A binder for this site on a muconolactone isomerase domain-containing protein from Burkholderiaceae faced a mixed chemical problem. Much of the surface was loop, and its nonpolar side chains lay among charged groups and backbone atoms that would otherwise pair with water. The starting binder was a 68-residue helical minibinder. All structures and binding outcomes here were computed rather than measured, and they may be mistaken.

Target sequence: MQFLVLVSRTTPAPQDPPTATEREAESELIRHLYLEGIVRQIWLRGDGGAAILAESGDAQSLVEAFSALPLVKSGFLQAPQVIALKPYSGFGPRTGG

Starting binder sequence: SELAEEIEVAILTIRLLEKRIRELEREIAEGKKKGAPDEEIMRLRRLFDRIKQQYDQLKQILKEKLAQ

Folding the sequences together gives this model.
Amino acid sequence: MQFLVLVSRTTPAPQDPPTATEREAESELIRHLYLEGIVRQIWLRGDGGAAILAESGDAQSLVEAFSALPLVKSGFLQAPQVIALKPYSGFGPRTGG
Amino acid sequence: SELAEEIEVAILTIRLLEKRIRELEREIAEGKKKGAPDEEIMRLRRLFDRIKQQYDQLKQILKEKLAQ
């Protein structure tokens, strides 16, 4: 099943910026999830944070995986939102208007 | 149901935040016992406050979902 995982920046921004070590650990975890086929695509959001196309058997596994992100654990990013995705059917034989 | 799944996800997230809060309480207590620099203790307290705020906000969201 596919899910949209949204990771939002904490507002107002924390006084303590992420360290280089935290940023590197964040990237390593995301790379690991990508290689395992859990992260299919990741975008940086214009408002801060990330949007992730994820593959999983259930939402709970994704909550656990993305809550372990260093920037989520440090409170720089909020706890992840996990939204199940369904195919869009509006491109079918009929075009609106 | 979709609402039931949202509630279960929120409960799991709340439990993970509670675990993180307890970890931070222990880190602060240990740092104070070992004489960690005041700035390190204050950094941990600010982190605790951020996580506690998320926890409180999510508990309020869960309360609102249960009222629906």

Each design was made from, and compared with, the best one so far, called the baseline.

## Design 1: Leu12 and Gln54

The first design combined Leu12 to Ala with Gln54 to Arg. On binder helix 1, Leu12 had rested against target Gln60, Val63 and Glu64; on helix 2, Gln54 had hydrogen-bonded to the backbone of target Ala79. With both mutations, the complex was predicted to form far less readily.

No reliable bound arrangement emerged. Lost nonpolar surface or a disrupted hydrogen bond could have been responsible, but the pairing left their effects unresolved.

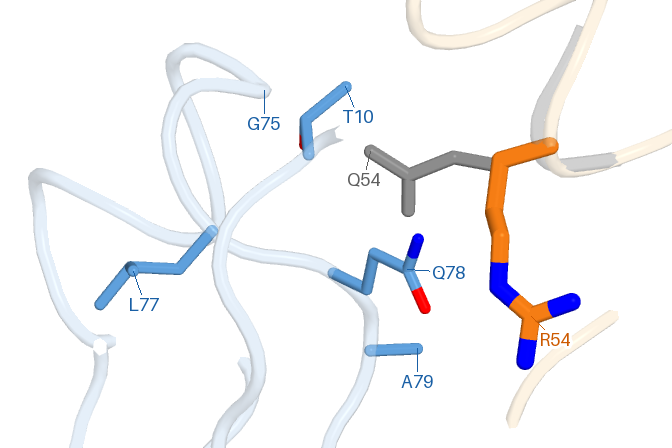
Gln54 to Arg, overlaid on the earlier pose near target Leu77, Gln78 and Ala79, with the old side chain gray, the new one orange and target residues blue. In every panel, a dashed line is a polar contact in that particular model; the text counts only contacts that most of the models share.

## Design 2: Arg46

Arg46 to Phe replaced a helix 2 residue that lay against target Gln15 and formed a salt bridge with Asp16. Introducing it greatly decreased the binder's predicted affinity.

The binder could not be placed with confidence. Phenylalanine cannot pair with a carboxylate, so losing the salt bridge was a likely cause.

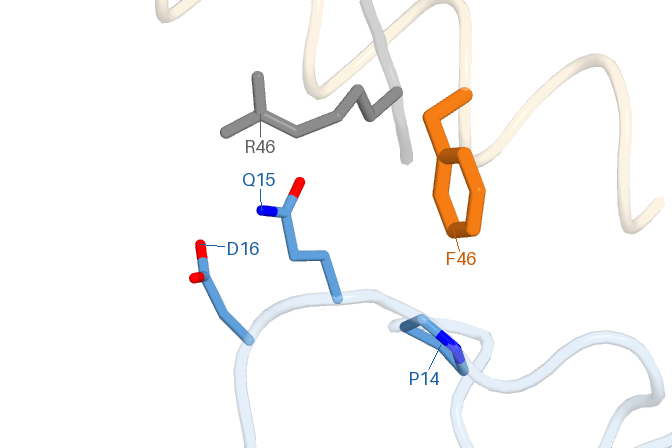
Arg46 to Phe beside target Pro14, Gln15 and Asp16.

## Design 3: Leu47 and Arg50

Leu47 to Tyr and Arg50 to Leu both altered helix 2. Leu47 had touched target Ser74, while Arg50 had met Pro14 and hydrogen-bonded to the Ser74 backbone. According to the prediction, the pair made the binder better at holding the target, and both entered the baseline.

Tyr47 kept the Ser74 contact and hydrogen-bonded to target Glu22; Leu50 settled against Pro14 and Gly75. Elsewhere, binder Ile51 reached Gly75, binder Gln54 bonded to the Leu77 backbone, and binder Arg20 neared the like charge of target Lys73. Leucine plausibly suited the proline and glycine surface, though neither mutation could be credited alone.

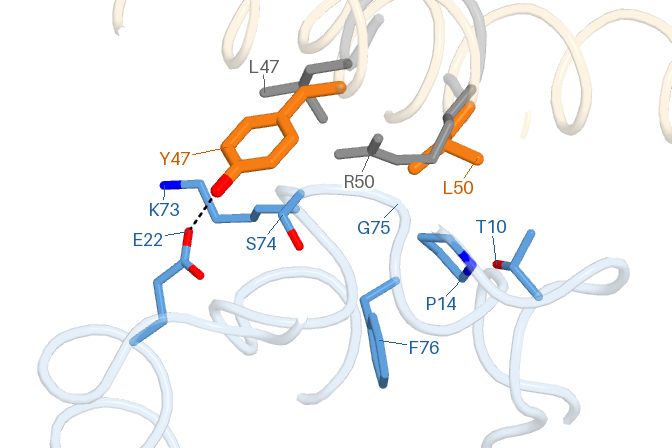
Leu47 to Tyr and Arg50 to Leu among target Pro14, Glu22, Ser74 and Gly75.

## Design 4: Arg43

Arg43 to Lys changed a helix 2 residue that only grazed target Thr19. The prediction classified this mutant as strongly affinity-reducing.

It gave no dependable complex despite keeping its positive charge. The faint original contact did not explain so large a loss.

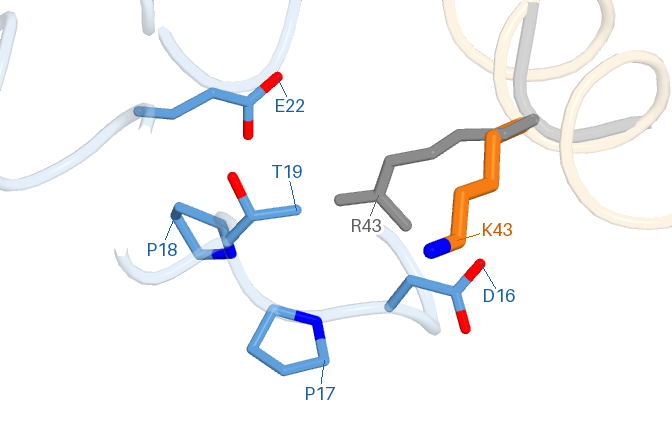
Arg43 to Lys, overlaid on the earlier pose near target Asp16, Thr19 and Glu22.

## Design 5: Gln54

Gln54 to Tyr replaced an amide that touched target Gln78 and hydrogen-bonded to the backbones of Leu77 and Ala79. Upon this mutation, the modelled complex formed far less readily.

Its geometry was uncertain. A glutamine amide can donate and accept hydrogen bonds within a small space, an arrangement that a bulky phenol probably could not reproduce.

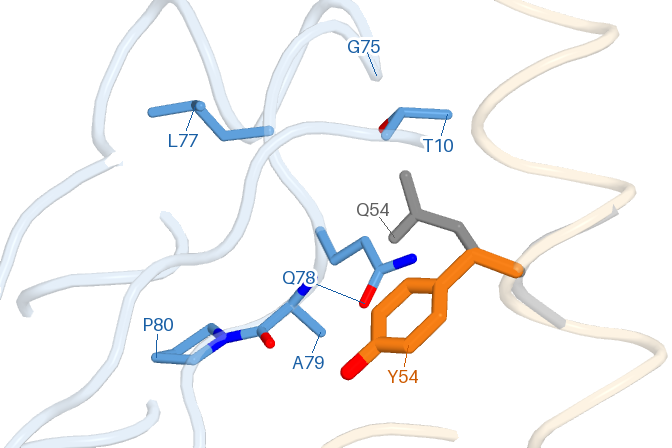
Gln54 to Tyr, overlaid on the earlier pose near target Leu77, Gln78 and Ala79.

## Design 6: Leu50

Leu50 to Tyr put an aromatic ring where leucine had met target Pro14 and Gly75. Introducing it sharply decreased the computed affinity.

No convincing binding mode remained. The larger, more polar side chain may have been harder to accommodate between these target loops.

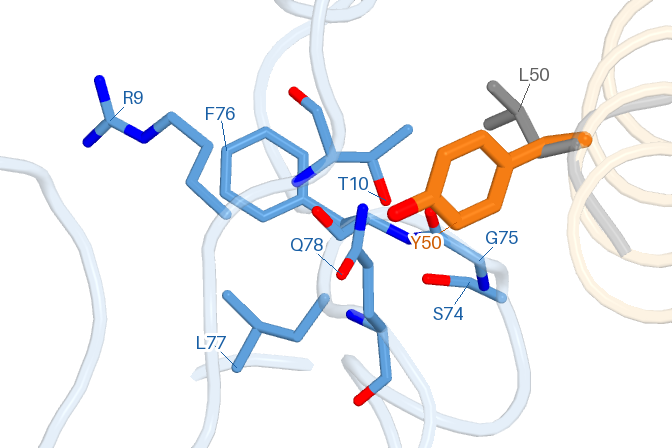
Leu50 to Tyr, overlaid on the earlier pose near target Thr10, Ser74 and Gly75.

## Design 7: Leu12

Leu12 to Gln changed the residue lying against target Gln60 and Val63. According to the prediction, it made the binder much worse at holding the target.

New contacts could not be assigned reliably. Glutamine is close to leucine in size but polar, which suggested that the patch around target Val63 needed a nonpolar partner here.

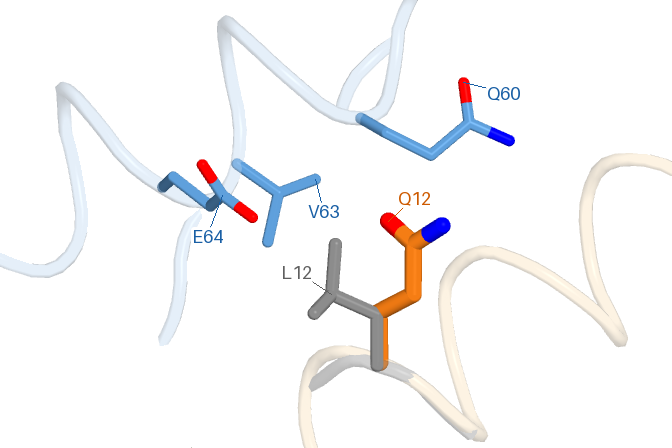
Leu12 to Gln, overlaid on the earlier pose near target Gln60, Val63 and Glu64.

## Design 8: Ile51

Ile51 to Thr altered a helix 2 residue resting on target Gly75. This mutant was classed as strongly reducing predicted affinity.

The binder found no well-defined position. Glycine leaves its backbone open to close approach, and the shorter, polar threonine may have covered it poorly or given less support to neighbouring binder side chains.

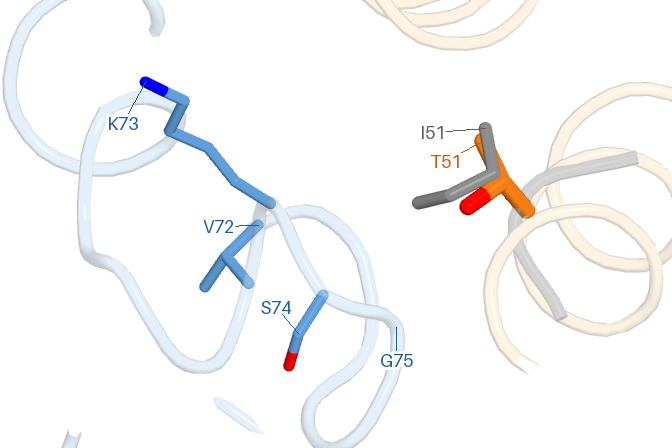
Ile51 to Thr beside target Val72, Lys73, Ser74 and Gly75.

## Design 9: Thr13 and Arg20

Thr13 to Asp and Arg20 to Glu placed acids on helix 1. Thr13 had brushed target Val63 and Ala79; Arg20 had lain against target Lys73 and hydrogen-bonded to its backbone, with their positive charges close. Upon these mutations, the complex was expected to form far less readily.

No trustworthy arrangement was found. Burying an aspartate or losing the backbone bond might each have outweighed any relief of charge repulsion.

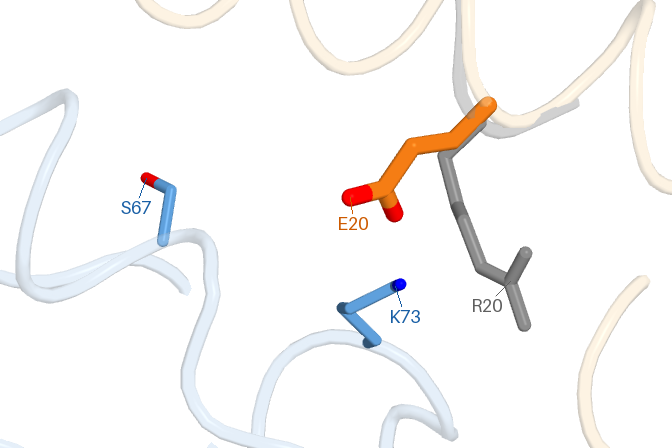
Arg20 to Glu, overlaid on the earlier pose near target Ser67 and Lys73.

## Design 10: Tyr47

Tyr47 to His replaced the ring that touched target Ser74 and hydrogen-bonded to Glu22. Introducing it increased the binder's predicted affinity, and it was carried forward.

His47 retained the Ser74 contact without bonding to Glu22. That bond was apparently dispensable, perhaps because exposed hydrogen bonds compete with water, and a smaller polar residue may have fitted more easily.

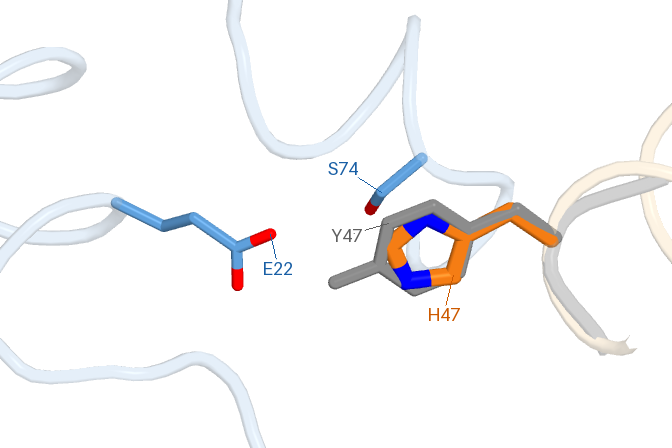
Tyr47 to His beside target Glu22 and Ser74.

## Design 11: Ile51

Ile51 to Tyr enlarged the side chain that met target Gly75. In the prediction, this made the binder far worse at holding the target.

The bound structure was left unresolved. With both threonine and tyrosine disfavored, the position seemed to prefer a medium-sized aliphatic residue.

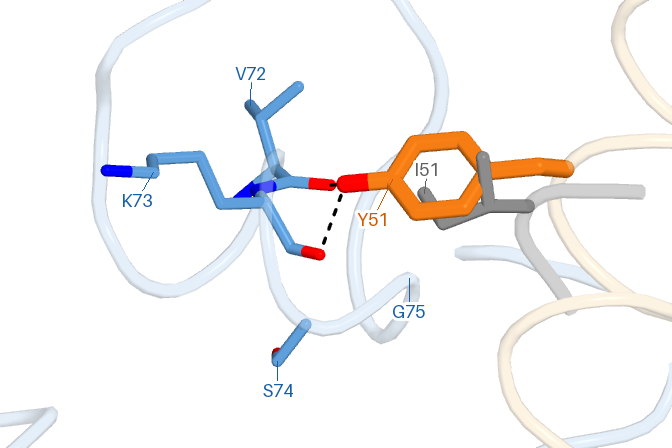
Ile51 to Tyr beside target Val72, Lys73, Ser74 and Gly75.

## Design 12: Val9

Val9 to Gln changed a helix 1 residue that scarcely reached target Ala59 and Val63. The computed classification was affinity-enhancing, and the mutation joined the baseline.

Gln9 lay against target Val63 and Val82 and hydrogen-bonded to the Val82 backbone. Its extra length probably let it span a gap and present an amide to the target strand.

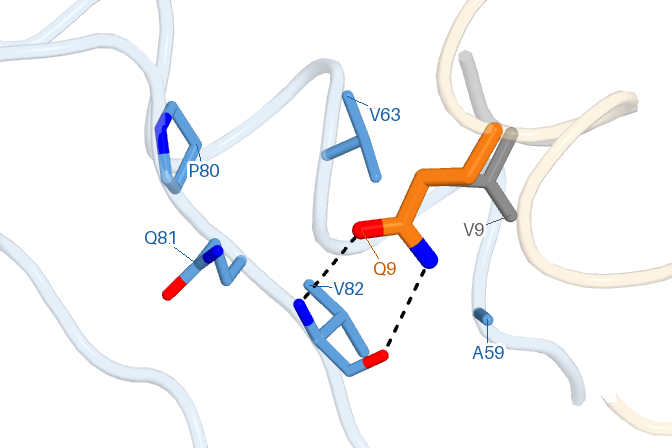
Val9 to Gln among target Ala59, Val63 and Val82.

## Design 13: Gln9 and Leu12

Gln9 to Glu was paired with Leu12 to Val. Gln9 had touched target Val63 and Val82 and bonded to the latter's backbone, while Leu12 had covered Gln60 and Val63. With these mutations, the predicted complex formed much less readily.

Neither new residue could be located confidently against the target. Charged glutamate cannot donate a hydrogen bond, and valine is shorter than leucine and less suited to helices, so either could have contributed.

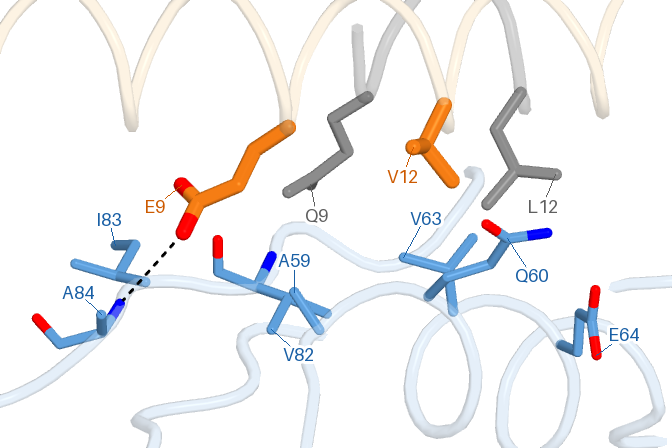
Gln9 to Glu and Leu12 to Val near target Gln60, Val63, Glu64 and Val82.

## Design 14: His47

His47 to Gln exchanged the ring touching target Ser74 for an amide. Introducing it increased the modelled affinity, making this design the baseline.

Gln47 still touched Ser74. Binder Arg43 gained contact with target Asp16, while binder Ile51 lost its contact with Gly75. The flexible glutamine may have allowed helix 2 to settle more favorably against the loops.

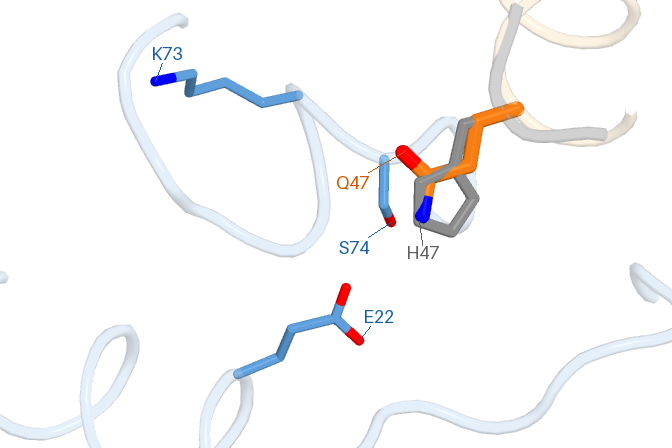
His47 to Gln beside target Glu22, Lys73 and Ser74.

## Design 15: Leu16

Leu16 to Lys placed a positive charge on helix 1, where leucine had leaned on target Val63 and Glu64. According to the prediction, it made the binder far worse at holding the target.

No credible complex resulted. Nonpolar cover for Val63 probably mattered more than any salt bridge that Glu64 might have offered.

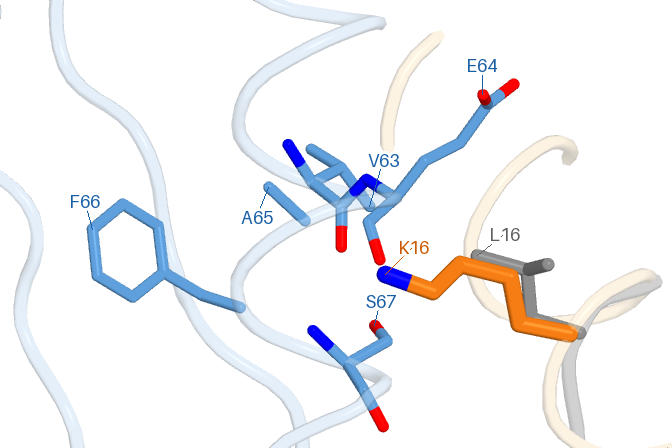
Leu16 to Lys, overlaid on the earlier pose near target Val63, Glu64 and Ser67.

## Design 16: Arg20

Arg20 to Glu, now alone, reversed the charge of the residue that lay against target Lys73 and bonded to its backbone. The mutant was predicted to be strongly affinity-reducing.

Its placement was again uncertain, so on this baseline the loss needed no mutation at Thr13. Arginine's reach and backbone hydrogen bond probably outweighed the cost of neighbouring positive charges.

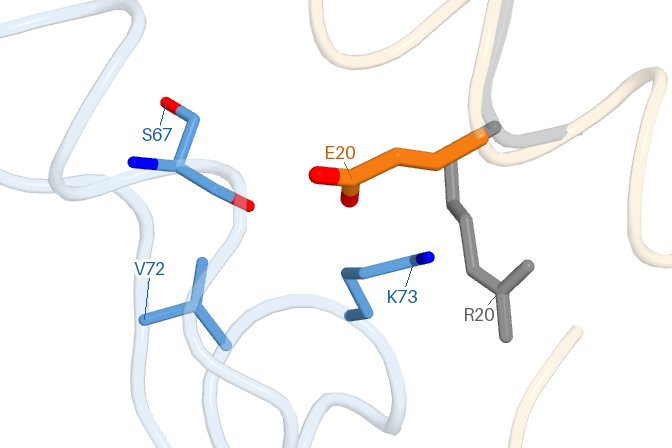
Arg20 to Glu, overlaid on the earlier pose near target Ser67, Val72 and Lys73.

## Design 17: Arg43

Arg43 to Tyr replaced a residue that by now pressed against target Asp16, formed salt bridges with Asp16 and Glu22, and bonded to the Pro17 backbone. Upon this mutation, the complex was computed to form far less readily.

Tyr43 still touched Asp16 and hydrogen-bonded to Glu22, but the salt bridges and backbone bond were gone. Together with the lysine result, this suggested a need for arginine's broad, charged guanidinium group.

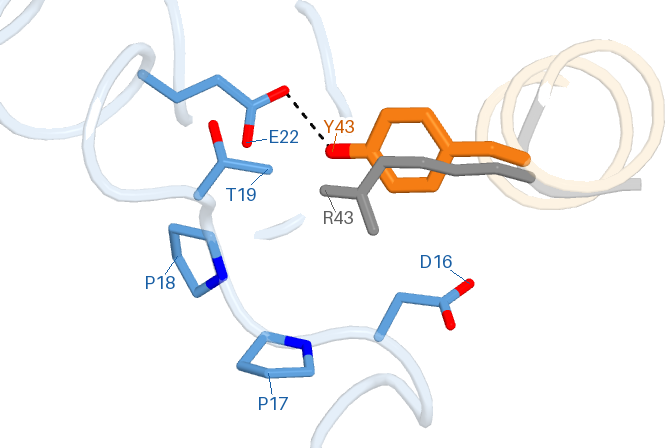
Arg43 to Tyr among target Asp16, Pro17 and Glu22.

## Design 18: Leu50

Leu50 to Tyr returned on the newer baseline, where leucine still met target Pro14 and Gly75. Introducing it decreased predicted affinity, though less severely than before.

Tyr50 kept both contacts and added a hydrogen bond to the target Gln15 backbone, so the contacts alone did not explain the loss. Accommodating the ring may have cost more than the bond returned.

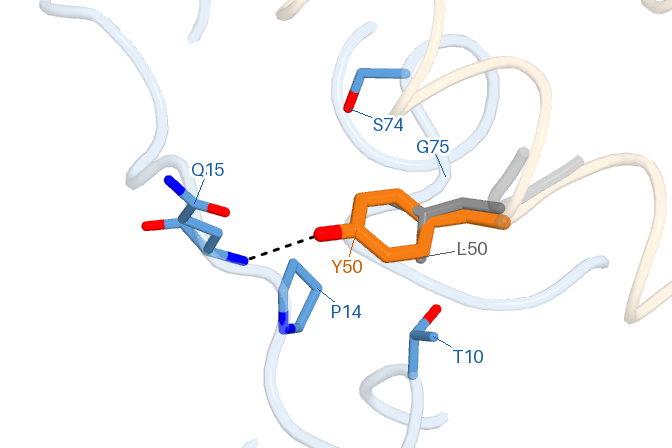
Leu50 to Tyr among target Pro14, Gln15 and Gly75.

## Design 19: Gln57

Gln57 to Asn shortened a helix 2 residue in glancing contact with target Gln78. According to the prediction, the binder was about as good at holding the target, and the baseline stayed unchanged.

Asn57 made no persistent target contact, consistent with a peripheral position that contributed little.

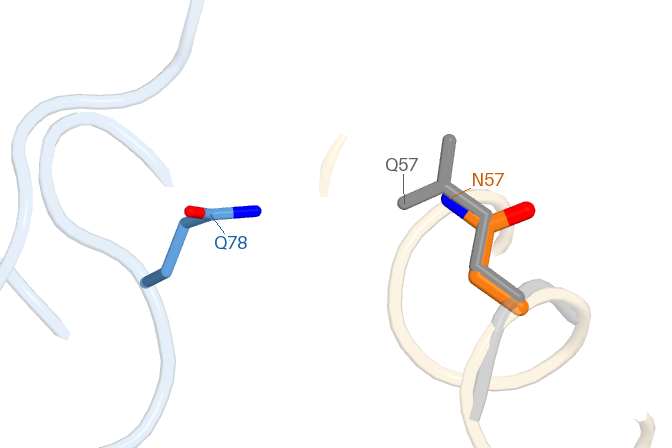
Gln57 to Asn beside target Gln78.

## What the predictions favored

Design 14 was the best overall and was predicted to bind far better than the start. It carried Val9 to Gln, Leu47 to Gln and Arg50 to Leu.

Final binder sequence: SELAEEIEQAILTIRLLEKRIRELEREIAEGKKKGAPDEEIMRLRRQFDLIKQQYDQLKQILKEKLAQ

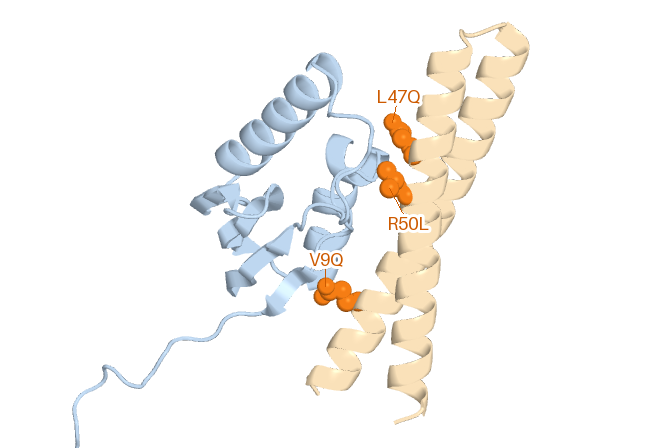
The whole final complex, with the target pale blue, the binder pale orange and side chains that differ from the start shown as orange spheres.

On binder helix 1, the predictions favored leucines at positions 12 and 16 over target Val63 and Glu64. These were flanked by side chains that could hydrogen-bond to the target backbone: Gln9 to reach Val82 and Arg20 to reach Lys73.

On helix 2, they favored arginines at 43 and 46 facing target Asp16, with Arg43 also pairing with Glu22. They preferred a modest polar residue at 47, best of all glutamine, beside Ser74, along with leucine at 50 against Pro14 and Gly75 and glutamine at 54 for the Ala79 backbone. Isoleucine was the preferred residue at 51, although its direct contact did not persist.

The predictions argued against polar replacements for the helix 1 leucines, aromatic rings at 43, 46, 50, 51 or 54, and giving up a backbone hydrogen bond merely to complement a nearby charge.